User: The target is an Rrf2 family transcriptional regulator from Bacteroidota.

Target sequence: MLSNTCKYAIRAVIYLAVNDEEGKKIGIKQISKDLDIPTPFLGKILQSLAKQKLLKSTKGPHGGFSIGRVASEITLYDIVSIIDGSDVFTNCLIGMHSCKSNGKEGYACPVHDQYSSIRKQMFEFFSTETIEKILSNMEEKSDYIKL

Starting minibinder: GRRRRLTRRGRRARRRRLRRIFKRMNKSKNFKDLFFDFIMFLPLKRILVRNFGMSEAQADRAAAAAMRRARRARQ

The predicted pose of the binder on its target:
Amino acid sequence: MLSNTCKYAIRAVIYLAVNDEEGKKIGIKQISKDLDIPTPFLGKILQSLAKQKLLKSTKGPHGGFSIGRVASEITLYDIVSIIDGSDVFTNCLIGMHSCKSNGKEGYACPVHDQYSSIRKQMFEFFSTETIEKILSNMEEKSDYIKL
Amino acid sequence: GRRRRLTRRGRRARRRRLRRIFKRMNKSKNFKDLFFDFIMFLPLKRILVRNFGMSEAQADRAAAAAMRRARRARQ
């Protein structure tokens, strides 16, 4: 499973992508209100993403955040690697612990082959799923989303 | 150019639609969990088709049911 911090980060990036207007940035209080994310957590997330140029930021009373890359060039992997580091996809992408693959004391998971295939597909998905693809899926599946 | 005007108008209309959809998603009391169920729908469907031999229609139904069960388990 993704960490809660990564989930907040993905929501924040999508928010900024759909609310993007040239020359305008959105203040952290507004983002916090619209996403229902506590400002301290949101501030750390937005600063981390801005440091890596995924977002743009401006200080001051008229400052805020905006998307800093084209939505088709931002993958879920980009966000997760900034927030949780690159090791998340080799060790515990969906909350599972690493399986030791040798011996009984280095117990191999009974579903190791199926799990390895699933992990590879999840890694492939995160590495190819862009913000633009997520937006397109939102348009296509909007009546599927129960809200 | 003409082509630029049509593209710009089309982008604005699309953004308005996406803002409405995303705002509806954010109104749910359990939005933070439901949103990630939506994101995970597509890779779960692909696994069910590729690894478990389901048809697209079977995978759609199974993936949707799995997302509903996971949502209930998180409550």

How does this design sit?

Reply: All structures and outcomes here are computed, not measured. The binder engages mainly through its first two helices. On helix 1, R14 and R17 form salt bridges with the target's E139, while L18, I21, F22 and M25 gather around its M138. Helix 2 lays F35 and F36 near the target's K7, R11 and I14, F38 against its N137 and I145, and I39, L42 and P43 over its F125.

User: What happens with R14K, I21P and F31L?

Reply: Binder R14 pairs with the target's E132 and E139, I21 rests on its M138 and S142, and F31 meets its R11. The mutant is a much poorer predicted binder, with no reliable placement. Proline probably disrupts helix 1, though the substitutions are not separated.

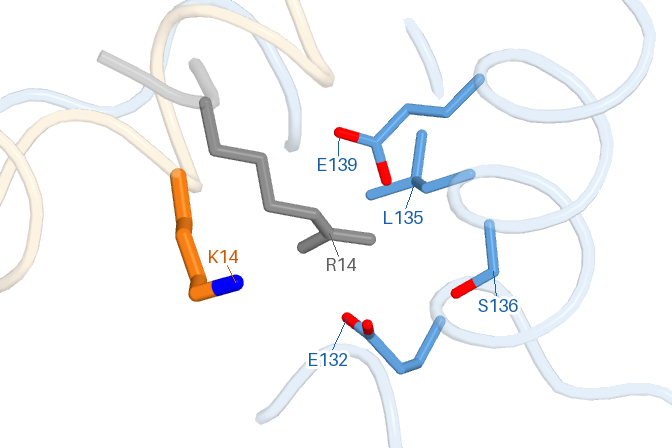
R14K near target E132 and E139, with the old side chain gray, the new one orange and target residues blue. Each close-up shows one of several predicted models, with close polar atoms joined by dashes; some don't hold up in repeat predictions, and the text doesn't count them.

User: And R15Q, M25R and I39R?

Reply: Binder R15 only grazes the target, M25 lies against target M138, I145 and L147, and I39 covers target F125. This is a poorer predicted binder, and its position is uncertain. Putting charges against hydrophobic surfaces is the likely cost.

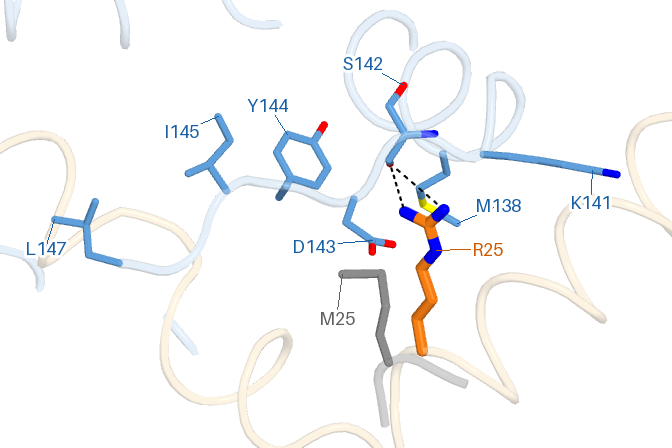
M25R beside target M138, I145 and L147.

User: What about R14V with F35Y?

Reply: Binder R14 holds its salt bridges, and F35 leans on the target's R11 and I14. The pair makes a poorer predicted binder, again without a dependable pose. Valine cannot pair with glutamates, and tyrosine's hydroxyl may be awkward to bury; either could matter. The starting design remains the best so far.

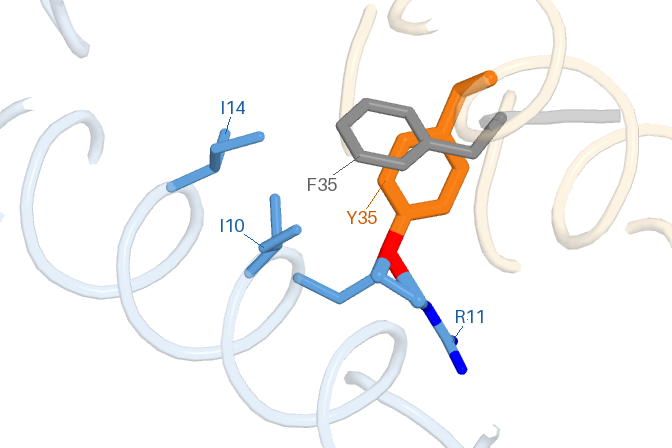
F35Y near target I10, R11 and I14.

User: How do D33E and N51K fare?

Reply: Binder D33 brushes target K7, and N51 hydrogen-bonds to target S117 and Q121. Predicted binding is about unchanged, so neither is kept. The binder shifts: its K51 and F52 lean on target Q121, while I39 leaves target F125. Gains and losses may cancel.

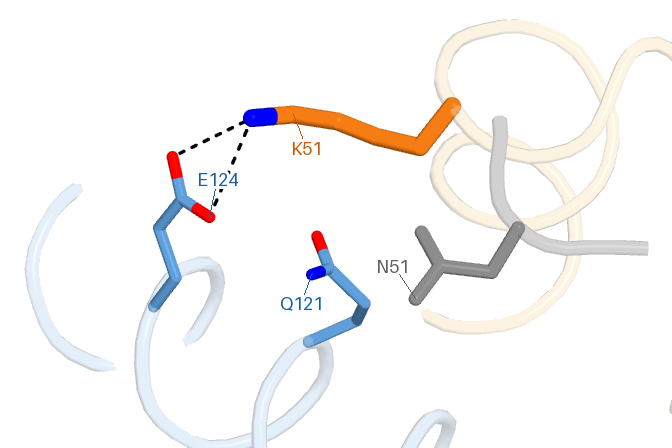
N51K beside target Q121 and E124.

User: What do F22Y and F41M do?

Reply: Binder F22 nestles among the target's I14, Y15, L35 and M138, and F41 touches its Y144. The mutant is a better predicted binder and becomes the best design so far. Y22 gives up target L35 but hydrogen-bonds to the backbone of target R11, while M41 makes no lasting contact. Binder R3 also pairs with target E132. The new polar contacts may help, but neither substitution is isolated.

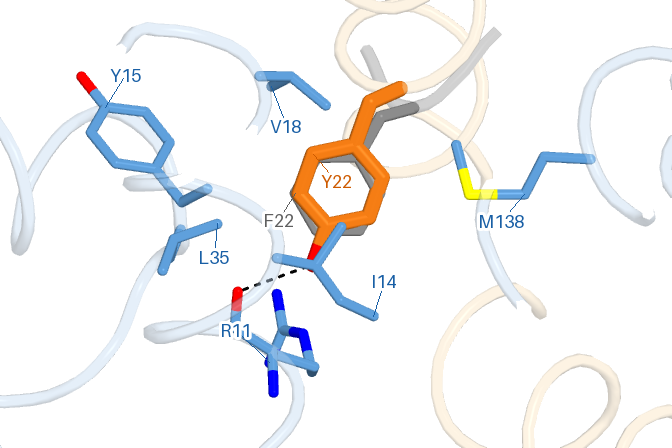
F22Y among target R11, I14, Y15 and M138.

User: From there, what about Y22F, M25L, F36M and M67V?

Reply: Binder Y22 has that backbone bond, M25 touches target M138 and I145, F36 spans target L2, K7, I10 and R11, and M67 has no steady partner. The result is a poorer predicted binder. F22 trades the bond for target L35, L25 loses target M138, and M36 keeps only target K7 and I10. Thinner packing may be responsible. All four are dropped.

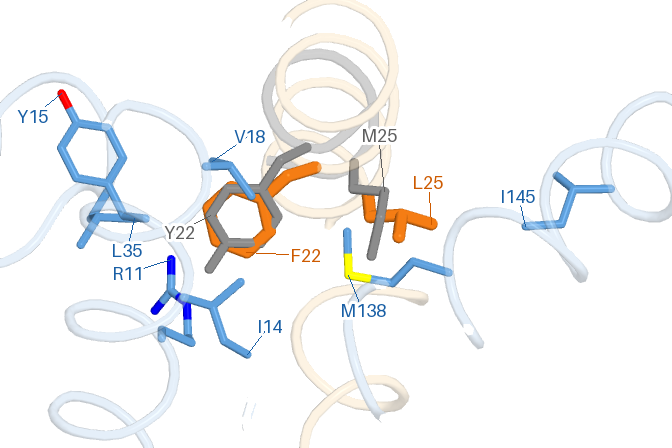
Y22F and M25L near target Y15, M138 and I145.

User: And I21V, R50N and R71E?

Reply: These binder residues touch the target's S142, Q121 and L147, respectively. The mutant is neither a better nor a poorer predicted binder, and is set aside. V21 still meets target S142, N50 hydrogen-bonds to target Q121, and E71 loses contact. These positions seem fairly tolerant here.

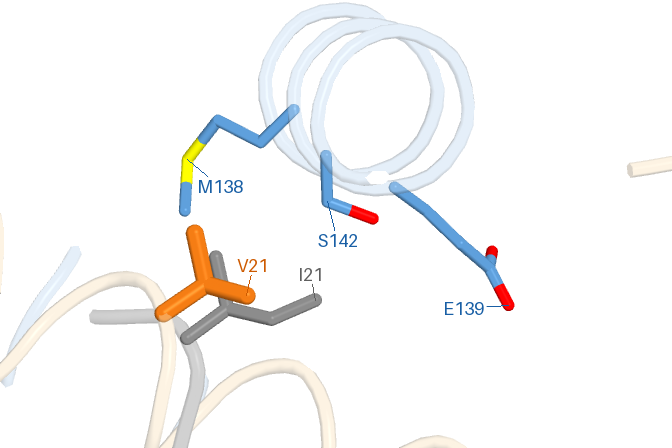
I21V near target M138, E139 and S142.

User: What comes of L18F, M25Y and I39V?

Reply: Binder L18 fits between target V18, L135 and E139, M25 meets target M138 and I145, and I39 sits on target F125. Together they give a far poorer predicted binder that has no trustworthy pose. The aromatic rings may crowd helix 1's contact face, while valine shortens helix 2's reach.

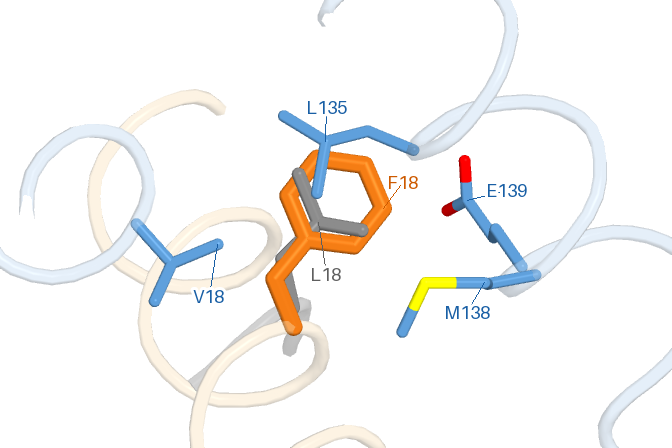
L18F among target V18, L135, M138 and E139.

User: How about F35L with R50F?

Reply: Binder F35 rests on target I14, and R50 on target Q121. This mutant is a poorer predicted binder. Both replacements only skim the target, and binder R3 loses its salt bridge to target E132. Looser contact may explain it, but which substitution matters is unclear.

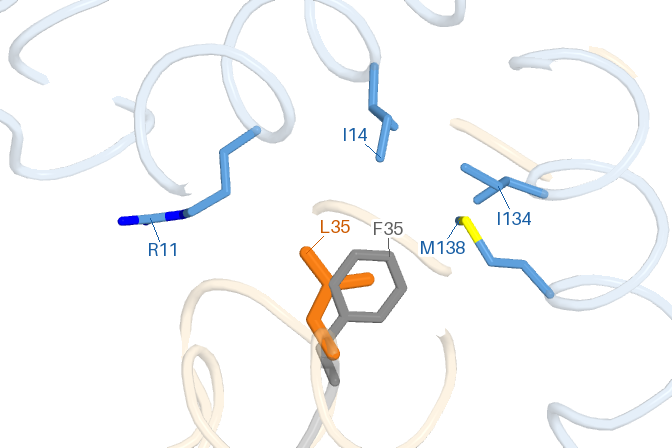
F35L near target R11, I14 and I134.

User: What happens with Y22F, F36M and P43F?

Reply: Binder Y22 bonds to target R11's backbone, F36 covers the patch around target K7, and P43 meets target M122 and F125. The mutant is a much better predicted binder, and is now the best design so far. F22 regains target L35, M36 touches only target K7, and F43 lies across target Q121, M122 and F125. Y22F and F36M also appeared in a poorer mutant, which points toward P43F, though that mutant carried other substitutions too. Replacing proline plausibly steadies helix 2 while adding a ring to a hydrophobic patch.

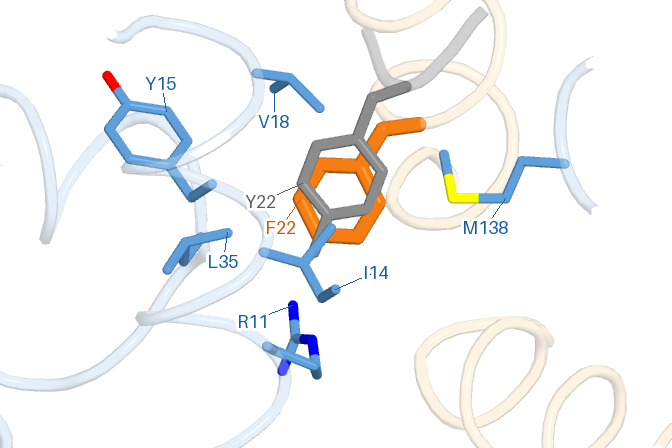
Y22F among target I14, Y15, L35 and M138.

User: And adding K45R, R46Q, E56D and M67V?

Reply: Binder K45 sits near the like-charged target K141. R46 touches target F125, bonds to its T128 and E129, and lies near its positive K133. On helix 3, E56 is free and M67 brushes target Y144. A better predicted binder results, and all four carry forward. R45 and binder D60 now lean on target K141, while Q46 keeps only target F125. Less repulsion from target K133 may help, but a salt bridge is lost too, so the contacts give no clear explanation.

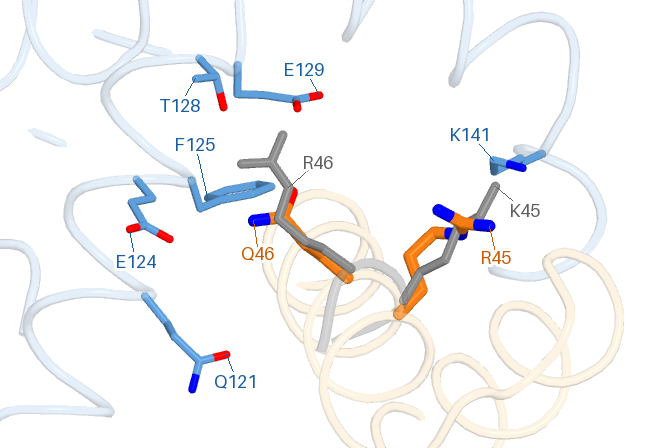
R46Q and K45R near target F125, E129 and K141.

User: What about G1S, I21L and F35L?

Reply: Binder G1 has no stable contact, I21 touches target M138, and F35 meets target I10, R11, I14 and I134. This is a better predicted binder and takes over as the best design so far. L21 extends to target E139 and I145, binder R24 and M25 also reach I145, and S1 grazes target E140. L35 of the binder keeps target R11 and I14. Since F35L also featured in a poorer mutant, L21's broader packing is the likelier cause, though unproven.

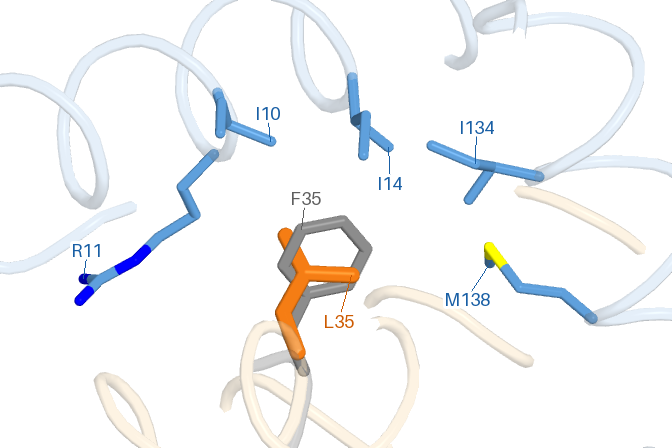
F35L beside target I10, R11, I14 and I134.

User: How do R17Y, L18N, F43T and R61W fare?

Reply: Binder R17 pairs with target E139, L18 sits among target V18, L135 and E139, F43 covers target M122 and F125, and R61 skims target Y144. They yield a much poorer predicted binder. Y17 loses the salt bridge, N18 swaps its packing for a bond to target L135's backbone, and T43 loses target M122. W61 stays peripheral. Small polar side chains probably cover these hydrophobic patches badly.

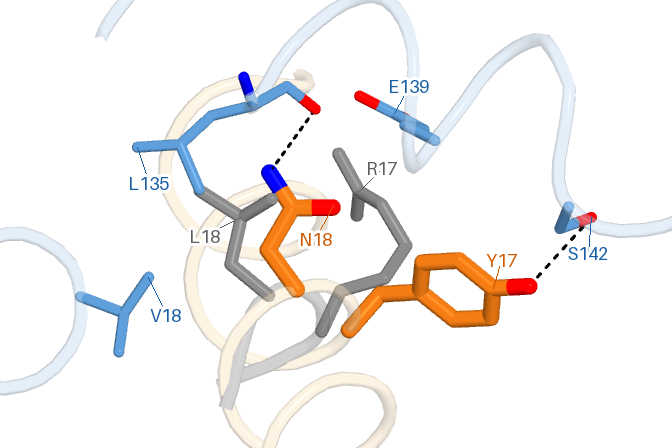
L18N and R17Y near target V18, L135 and E139.

User: And L34Q, F38Y, M41I and R71F?

Reply: All face the target's C-terminal end. Binder L34 grazes it, F38 sits among target N137, M138, K141, Y144 and I145, M41 meets target Y144 and L147, and R71 bonds to target L147's backbone. The mutant is a far poorer predicted binder. Q34 touches target L147, but Y38 keeps only target N137, and I41 and F71 lose contact. The hold on this region seems to loosen.

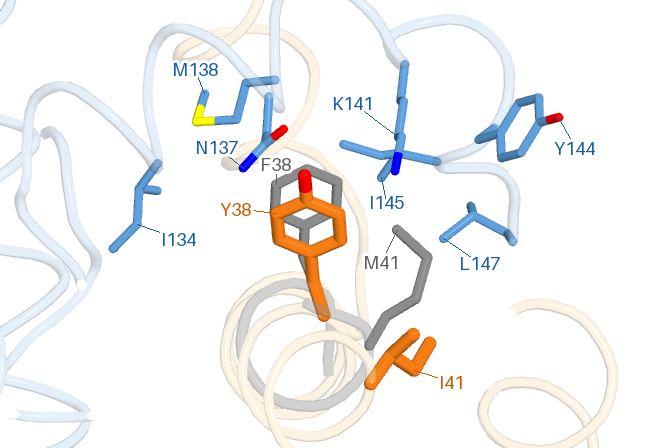
F38Y and M41I near target N137, Y144, I145 and L147.

User: What if F38Y comes with only F31Y?

Reply: Binder F38 occupies that same site, and F31 has no steady partner. This too is a much poorer predicted binder. Y31 reaches target R11, and Y38 hydrogen-bonds to the backbone of target N137 and M138, but loses target K141 and Y144. Binder L21 also leaves target E139 and I145. Both mutants with Y38 suggest that its hydroxyl disturbs a snug fit, although it never appears alone.

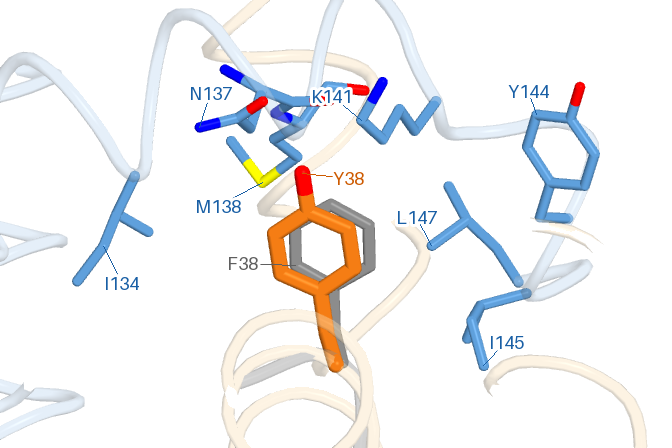
F38Y among target N137, M138, K141 and Y144.

User: What about R19H, I39T and M40A?

Reply: Binder R19 lies along target V18 and N19, bonding to V18's backbone, I39 touches target F125 and I134, and M40 has no regular contact. The outcome is a far poorer predicted binder. H19 bonds to target N19 instead, T39 loses target I134, and A40 stays clear of the target. Shorter side chains at 19 and 39 probably weaken both helices' hold.

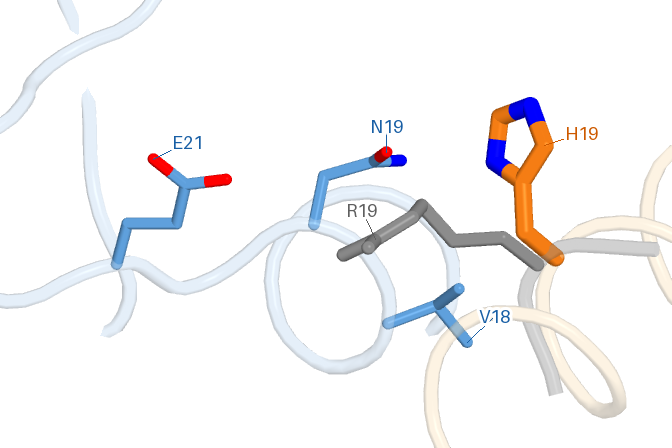
R19H near target V18, N19 and E21.

User: Which design is best overall, and what does this target want?

Reply: It is the mutant that added G1S, I21L and F35L, a far better predicted binder than the start, with a confidently modelled interface. It also carries F36M, F41M, P43F, K45R, R46Q, E56D and M67V.

Final sequence: SRRRRLTRRGRRARRRRLRRLFKRMNKSKNFKDLLMDFIMMLFLRQILVRNFGMSDAQADRAAAAAVRRARRARQ

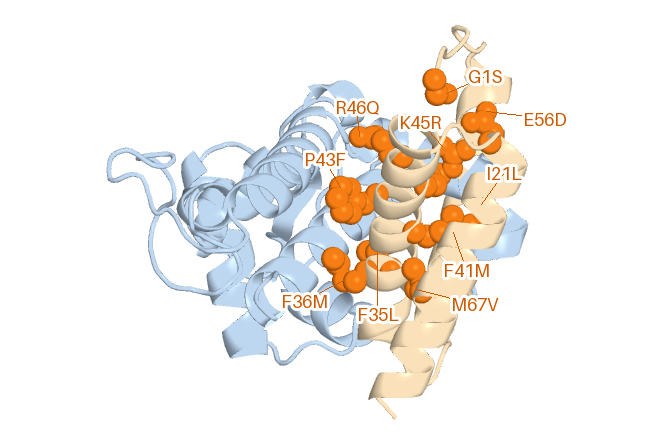
The final complex, with the target pale blue, the binder pale orange and side chains that differ from the start as orange spheres.

The predictions favor a hydrophobic face with polar anchors at its edge. On binder helix 1, that means L18, L21, F22 and M25 along the target's V18, Y15, M138 and I145, though tyrosine is also tolerated at 22. Binder R14 and R17 supply positive charge for target E139, and R19 reaches target V18's backbone.

On helix 2, they favor F38 beside target N137 and Y144, M41 near target L147, and hydrophobic I39, L42 and F43 over target F125. Binder positions 35 and 36 can accept leucine and methionine.

Because substitutions came in groups, individual preferences remain inferences. The predictions argue against proline at binder positions 21 and 43, arginine at 25 and 39, aromatic bulk at 18 and 25, tyrosine at 38, and small polar residues at 18, 39 and 43.